Biochemist: What surface does the binder cover on this target, a DUF1579 domain-containing protein from Ferrimonas?

Structural biologist: A face of strands rich in aromatic and other hydrophobic side chains, bordered by loops carrying polar and charged groups. The structures and outcomes here are all computed, so they are plausible estimates rather than measurements.

Biochemist: The target sequence is: MRAMVLLWLCSFSLSAELAPAFEPLAPMVGKTWRGEFSNSTPERPMVDISTWEEALQGQAVRIRHSLNQGEYEGETFIVYNKALEELEFFYFTTAGFYTRGQVTFEGDTMISHETVTGSEQGITEVKAEVRLLPDGSMAHQAYYLQNGEWVKGHAAEYRAIEP

The starting design, a 77-residue minibinder, is: DDDDDDDDAAAAAADDDAWEAFRRALKLIRKVQQNGDDEAADELEEIAEEYGGRFIEPNMFRVYRVIKQLIEERRRQ

Backbone model:
């Protein structure tokens, strides 16, 4: 039993366990996700490859994504702010900007929130909702608060693929 | 005979055109940042003038901000 438990722990712990604050993210981590946006066409493809992985010896979740094989890429670190007792994200892009915000959960739904300042388009907040569906796909829906009203952005449904 | 149906069709096409302009802008930003490409910078300015108000969705409006920053930086040279 001890040898079997050690072998099981070595097998599972090779992925280094996430700290407890990240537990709700675990079902999405360790996978590569392929998503096609609702506006994608053969002439104007919008296909994203997003890899979710444990990072920093369990102190972060790292999400690397590449739109259309590198036309636009980004890297997110989700970390735990111990002083505020909340998850935060930092998102860096090949377009030369970065953003940050908070990550919360409502049931099975992961929600990212970001306050926006200085938008000429009247945008003051952004959020995204991400959840696993019963068929194993991962649904992503963006929203933006424009001139005091929430508007749905583009959506994608991701499926797990082999890297 | 003079109705608003054409406006609705134009709005739908504008969404597709704004996303295409977004994808074009990403390529041009790289050229400006890597090489100081003046033609790319001129085209970015045209995109910002024509499409900037339609770069609304998340990441699109942030790319618009990058374009404006690049334009402003070049104007100070």
């Amino acid at each position: 039993m001890r040898a079997m438990v050690l072998l099981w722990l070595c097998s599972f712990s090779l992925s280094a366990e996430l700290a407890p604050a990240f537990e709700p993210l675990a079902p999405m981590v360790g996978k590569t996700w392929r998503g096609e946006f609702s506006n994608s066409t053969p002439e104007r493809p919008m296909v994203d490859i997003s890899t979710w992985e444990e990072a920093l010896q369990g102190q972060a979740v790292r999400i690397r994504h590449s739109l259309n094989q590198g036309e636009y890429e980004g890297e997110t670190f989700i970390v735990y702010n111990k002083a505020l007792e909340e998850l935060e994200f930092f998102y860096f892009t090949t377009a030369g900007f970065y953003t940050r915000g908070q990550v919360t959960f409502e049931g099975d739904t992961m929600i990212s929130h970001e306050t926006v300042t200085g938008s000429e388009q009247g945008i003051t907040e952004v959020k995204a909702e991400v959840r696993l569906l019963p068929d194993g796909s991962m649904a992503h829906q963006a929203y933006y608060l424009q001139n005091g009203e929430w508007v749905k952005g583009h959506a994608a449904e991701y499926r797990a693929i082999e890297p | 005979d003079d109705d608003d149906d054409d406006d609705d069709a134009a709005a739908a096409a504008a969404d597709d055109d704004a996303w295409e302009a977004f994808r074009r802008a990403l390529k041009l930003i790289r050229k400006v940042q890597q090489n100081g490409d003046d033609e790319a910078a001129d085209e970015l300015e045209e995109i910002a003038e024509e499409y900037g108000g339609r770069f609304i969705e998340p990441n699109m409006f942030r790319v618009y901000r990058v374009i404006k920053q690049l334009i402003e930086e070049r104007r100070r040279q």

Each round mutates the best design so far and is compared with it. What's the predicted effect of Arg23Glu+Val66Ile on binding?

Structural biologist: Negative. Arg23, in the binder's second helix, forms a salt bridge with target Glu71. Glutamate reaches target Met46 but puts like charges together, a likely cost despite a new bridge from binder Lys27 to Glu71. In the fourth helix, Ile66 touches target Phe97 just as valine does.

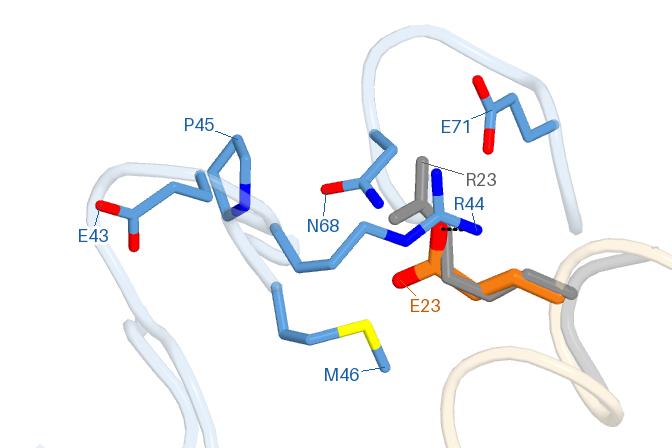
Arg23Glu near target Met46 and Glu71, with the old side chain gray, the new one orange and target residues blue. These views use one predicted model apiece and draw its polar contacts as dashes; some don't hold up in repeat predictions, and the text doesn't count them.

Biochemist: Does Asp17Tyr+Arg23Glu strengthen the hold on the target?

Structural biologist: No, predicted binding gets weaker. Tyrosine gives up the second-helix salt bridge from Asp17 to target Arg44 and finds no steady partner. Glu23 now pairs with Arg44, but again sits beside target Glu71, so repulsion may be the common problem.

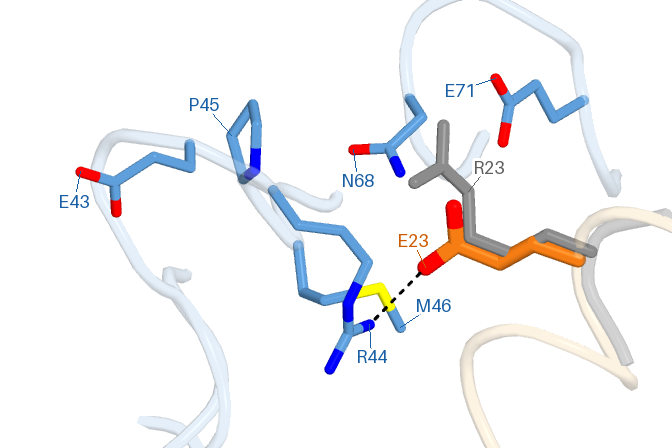
Arg23Glu with target Arg44, Met46 and Glu71.

Biochemist: So if I introduce Ile56Arg+Glu57His, does binding go down?

Structural biologist: Yes, it drops sharply in the prediction. Both sit in the loop before the binder's fourth helix. Arg56 keeps isoleucine's contact with target Tyr144. His57 still touches target His154, but loses glutamate's hydrogen bonds to that residue and its contact with Gly153, plausibly releasing an anchor.

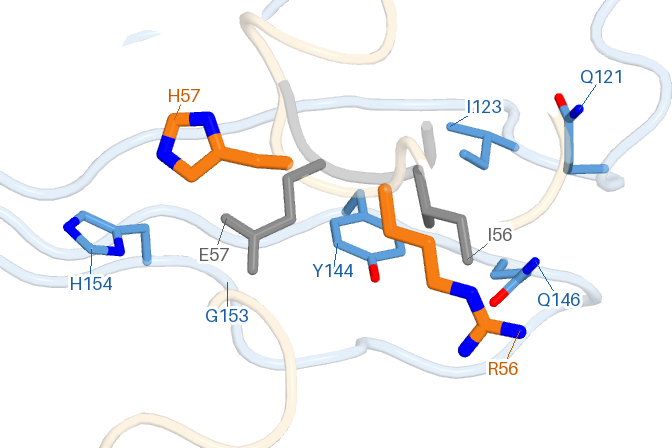
Ile56Arg+Glu57His near target Tyr144, Gly153 and His154.

Biochemist: In which direction does Ile56Ser+Asn59Asp push binding?

Structural biologist: Upward, by the prediction, and this becomes the best design so far. Ser56 stays against target Tyr144 and adds a hydrogen bond to Gln146. In the fourth helix, Asp59 keeps asparagine's contacts with target Tyr72 and Phe97, and hydrogen-bonds to Tyr91 as well as Tyr72. A carboxylate is a good acceptor for tyrosine hydroxyls, though either mutation could supply the gain.

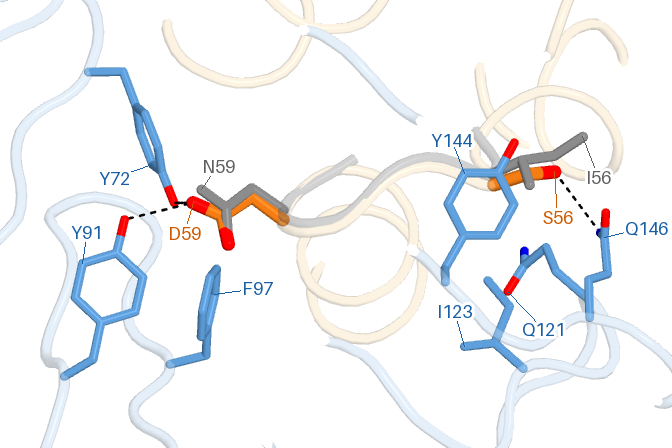
Ile56Ser+Asn59Asp with target Tyr72, Tyr91, Tyr144 and Gln146.

Biochemist: What's the expected effect of Arg62Ile+Arg65Glu?

Structural biologist: Negative. Both are in the fourth helix. Arg62 lies along target Phe97 and Thr99 and ends in a salt bridge to Glu114, whereas isoleucine keeps only Phe97. Arg65 hydrogen-bonds to the backbone of target Thr117, while glutamate merely grazes Gly118 and Glu120. This acidic region probably prefers positive partners.

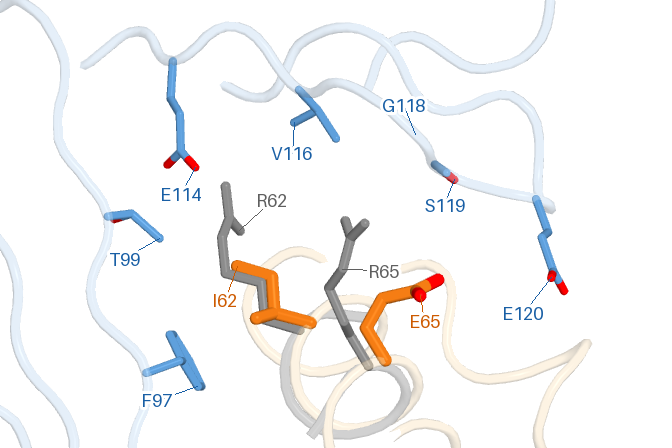
Arg62Ile+Arg65Glu near target Phe97, Thr99, Glu114 and Glu120.

Biochemist: Does Phe55Ile+Arg62Met tighten the grip?

Structural biologist: No, modelled binding gets much weaker. Binder loop residue Phe55 only brushes target Gln121; isoleucine gains side-chain contact and a backbone hydrogen bond with Tyr144, but neighboring Ser56 loses its hold on Tyr144 and Gln146. Met62 preserves the Phe97 and Thr99 contacts without the Glu114 salt bridge. Both the disturbed loop and the missing charge may matter.

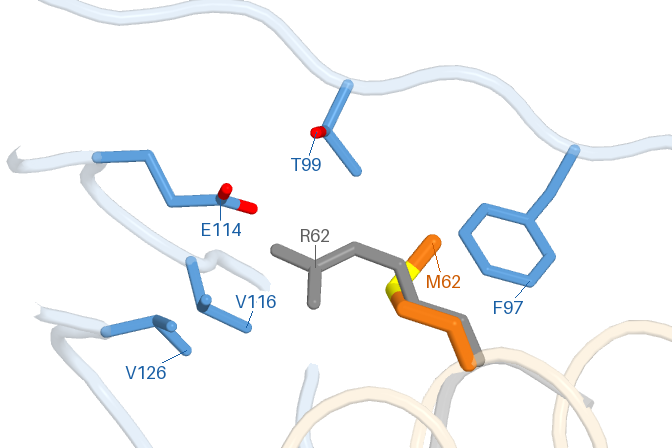
Arg62Met with target Phe97, Thr99 and Glu114.

Biochemist: If I introduce Ala14Asp+Arg23Phe, does binding go down?

Structural biologist: No, it's predicted to go up, making this the best design so far. Phe23 trades the Glu71 salt bridge for packing against target Met46, Leu67 and Glu71, suggesting that this patch suits a large hydrophobic ring. In the loop before the second helix, Ala14 has no steady contact and aspartate just skims target Asn39. However, binder Ala13 now makes a backbone hydrogen bond to Asn39 and meets Gly153 and His154, so both mutations may contribute.

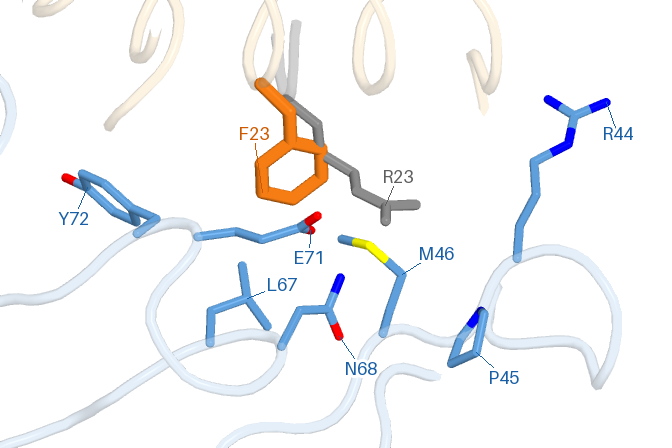
Arg23Phe with target Met46, Leu67 and Glu71.

Biochemist: Which way does Pro58Lys+Arg62Gly push binding?

Structural biologist: Steeply downward in the prediction, with no reliable placement of the binder, so I can't describe new contacts. Pro58 starts the fourth helix against target Val126 and Tyr144, and Arg62 spans Phe97, Thr99 and Glu114. Replacing a rigid ring with a flexible charged chain, and arginine with helix-weakening glycine, could undermine both fit and fold.

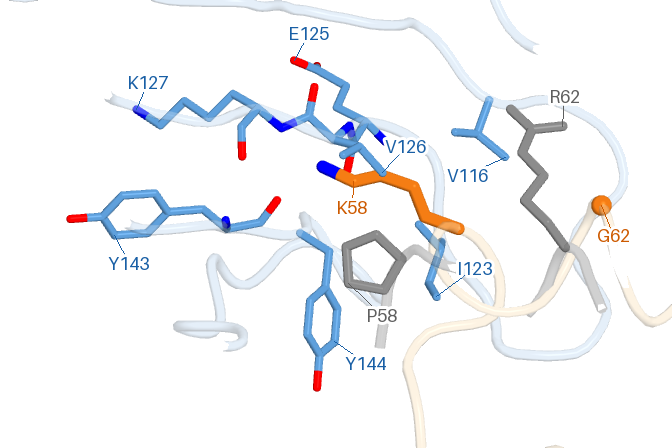
Pro58Lys+Arg62Gly laid onto the earlier design's pose, near target Val126 and Tyr144.

Biochemist: What's the computed effect of Gly53Glu+Phe55Met?

Structural biologist: Neutral, and the best design so far stays. Position 53, in the third helix, has no steady target contact either way, and Met55 brushes target Gln121 as lightly as phenylalanine. Binder Ser56 switches its hydrogen bond from target Gln146 to Tyr144. Both mutations seem too peripheral to matter much.

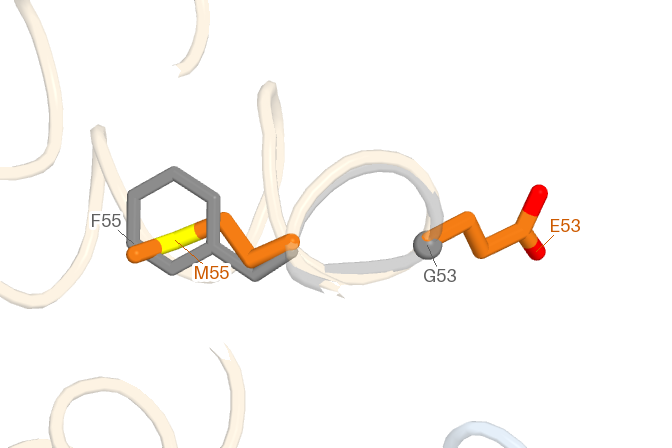
Gly53Glu+Phe55Met, with no target residue close enough to draw.

Biochemist: Does Phe22Trp+Ser56Arg strengthen binding?

Structural biologist: No, it's expected to weaken. In the second helix, Trp22 meets target Tyr72 as phenylalanine does, so the larger ring finds no new partner. Arg56 keeps Tyr144 but loses the hydrogen bond to Gln146, and binder Ala13 slips off target Gly153 and His154. Arginine at 56 again accompanies a decline, though never alone.

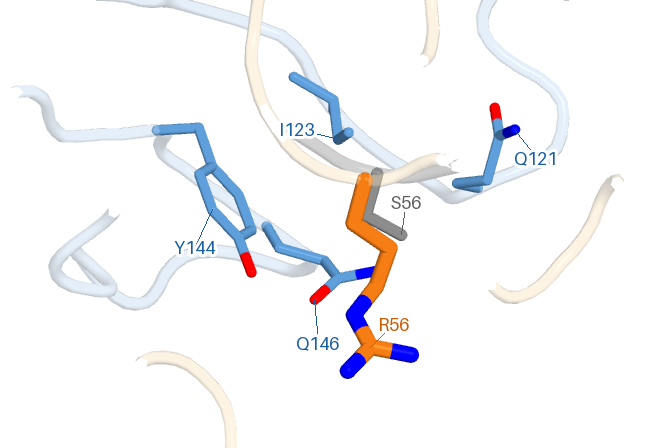
Ser56Arg with target Tyr144 and Gln146.

Biochemist: And with Phe55Met+Phe61Leu, does binding go down?

Structural biologist: Yes, the predicted drop is large. Phe61, in the fourth helix, nestles among target Val116, Gln121, Ile123 and Val126; the smaller leucine reaches only Val116 and Ile123. Met55 gains a backbone hydrogen bond to Gln121. Since methionine is tolerated there alongside Gly53Glu, I suspect the underfilled hydrophobic site.

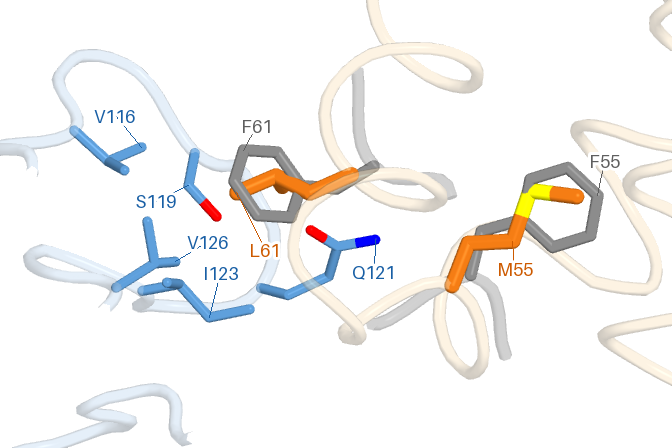
Phe55Met+Phe61Leu with target Val116, Gln121, Ile123 and Val126.

Biochemist: In which direction does Phe23Leu+Glu57Ala move binding?

Structural biologist: Far downward, as modelled. Leu23 retains target Met46 but loses Leu67 and Glu71, so hydrophobicity without the ring's reach may be insufficient. Ala57 gives up Gly153 and the hydrogen bonds to His154, leaving only a faint touch on target Tyr144. Separate anchors loosen together, so I can't divide the blame.

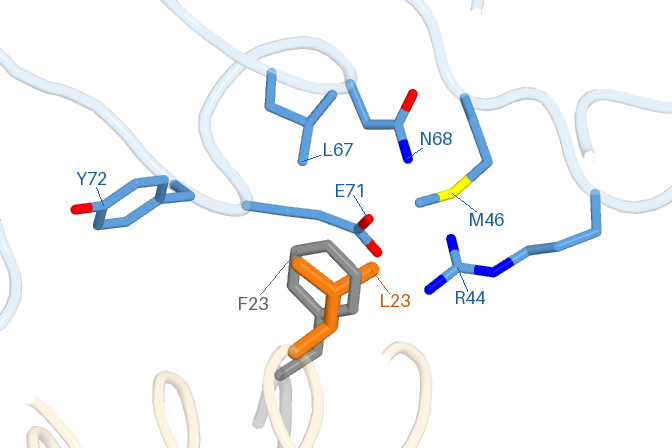
Phe23Leu with target Met46, Leu67 and Glu71.

Biochemist: What's the predicted effect of Ala13Gly+Lys68Leu?

Structural biologist: Strongly negative. Gly13 loses alanine's contacts with target Asn39, Gly153 and His154, perhaps because the loop becomes floppier. In the fourth helix, Lys68 forms a salt bridge with target Glu120, whereas leucine has no steady partner. Binder Glu57 also loses a hydrogen bond to His154, suggesting a wider shift.

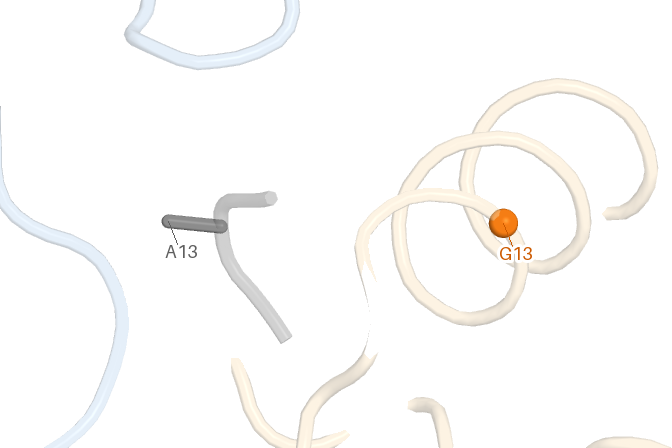
Ala13Gly, with the old binder laid onto the new pose and no target residue close enough to draw.

Biochemist: Does Phe23Ser+Val63Ala strengthen the binder's hold?

Structural biologist: No, computed binding gets weaker. Ser23 hydrogen-bonds to target Glu71 but abandons the packing against Met46 and Leu67, and binder Ala13 loses its contacts too. Position 63, in the fourth helix, only grazes target Ala95 and Phe97 with either side chain, so the missing ring is the likelier cause.

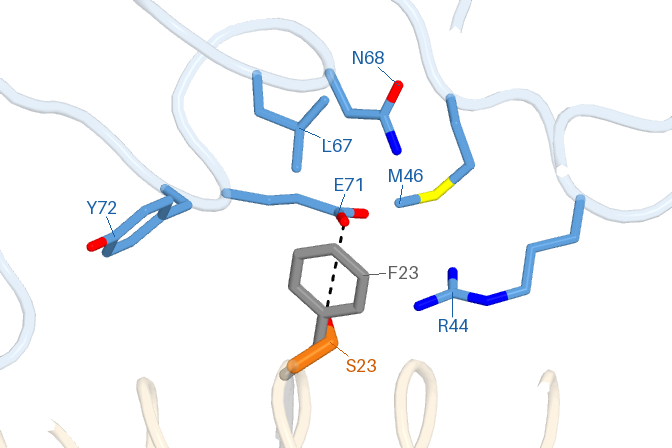
Phe23Ser with target Met46, Leu67 and Glu71.

Biochemist: If I introduce Ala13His+Asp16His, does binding fall?

Structural biologist: No, it holds about steady in the prediction, and the best design so far is unchanged. His13 keeps alanine's backbone hydrogen bond to target Asn39 and its contacts with Gly153 and His154. In the second helix, His16 exchanges aspartate's salt bridge with target Arg44 for contact with Asn39, so that bridge appears replaceable.

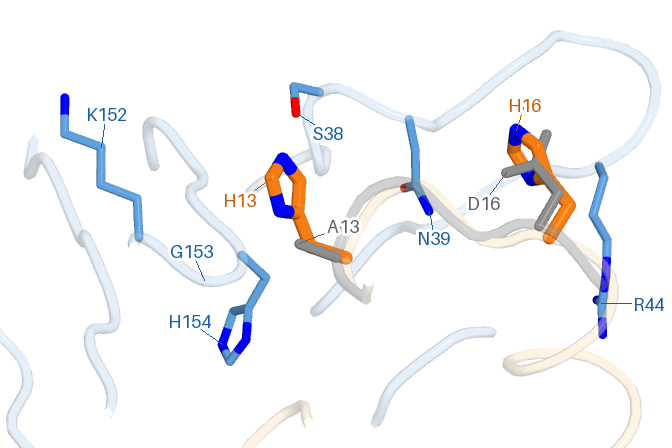
Ala13His+Asp16His near target Asn39, Arg44, Gly153 and His154.

Biochemist: Which way does Asp59Asn+Val63Ile push binding?

Structural biologist: Downward, according to the prediction. Ile63 sits more firmly than valine against target Ala95 and Phe97. But Asn59 only rests against Tyr72, losing Phe97 and the hydrogen bonds to Tyr72 and Tyr91. That fits the earlier gain with aspartate, although the bulkier isoleucine could also interfere.

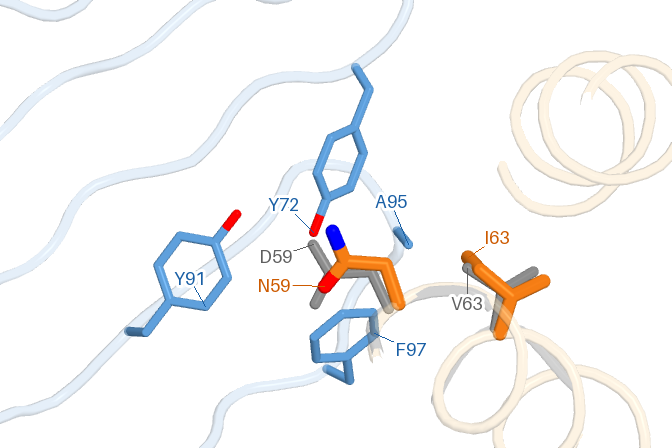
Asp59Asn+Val63Ile with target Tyr72, Tyr91, Ala95 and Phe97.

Biochemist: What's the expected effect of Glu20Tyr+Lys68Ile?

Structural biologist: Negative. In the second helix, Tyr20 lies against target Arg44 but cannot reproduce glutamate's salt bridge, though binder Asp17 picks one up. Ile68 loses the bridge to target Glu120 and gains nothing steady. Binder Ala13 also disengages. These charged rim sites probably favor opposite charges.

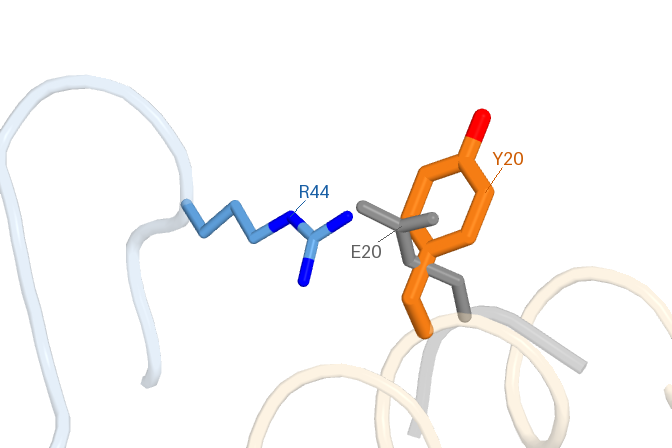
Glu20Tyr with target Arg44.

Biochemist: Does Glu57Leu+Lys68Arg strengthen binding?

Structural biologist: No, predicted binding weakens. Arg68 preserves the salt bridge to target Glu120. Leu57 still touches target His154 but cannot replace glutamate's hydrogen bonds, and the Gly153 contact goes. As with histidine and alanine there, the lost carboxylate is the natural suspect.

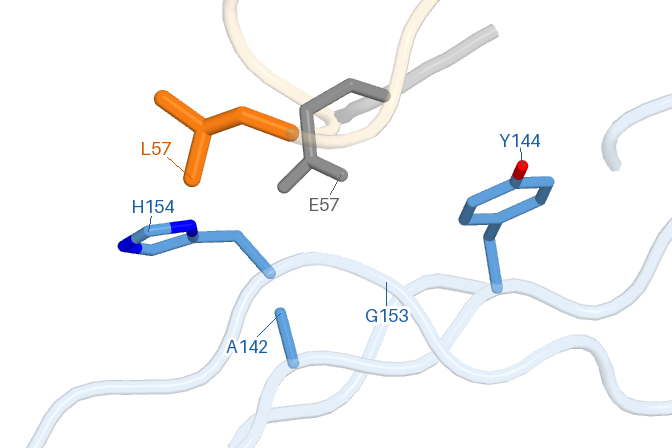
Glu57Leu near target Gly153 and His154.

Biochemist: Which design comes out best overall?

Structural biologist: The one carrying Ala14Asp+Arg23Phe+Ile56Ser+Asn59Asp. Its predicted binding is far better than the starting design's, and its interface is modelled with confidence.

Its sequence is: DDDDDDDDAAAAADDDDAWEAFFRALKLIRKVQQNGDDEAADELEEIAEEYGGRFSEPDMFRVYRVIKQLIEERRRQ

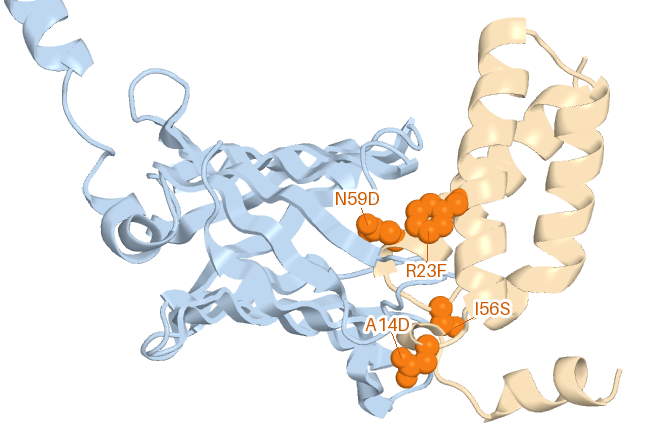
The whole final complex, with the target pale blue, the binder pale orange and side chains that differ from the start as orange spheres.

Biochemist: What does this target want from a binder?

Structural biologist: The mutations come in pairs, so individual preferences are inferences. The predictions favor aromatic rings at binder position 23, against target Met46 and Leu67, and at 61, among Val116, Ile123 and Val126, with Pro58 retained beside Tyr144. They favor carboxylates that accept hydrogen bonds: Glu57 for target His154, and Asp59 for Tyr72 and Tyr91. A small polar residue suits 56, near Gln146.

They also favor Arg62 lying across target Phe97 to reach Glu114, Arg65 donating to the Thr117 backbone, a positive charge at 68 for Glu120, and Glu20 opposite Arg44. Binder positions 16 and 53 look more forgiving, and 13 accepts alanine or histidine.

They disfavor a negative charge facing target Glu71, smaller replacements for the rings at 23 and 61, arginine at 56, glycine at 13, and giving up the charged groups at 57, 59, 62 or 68.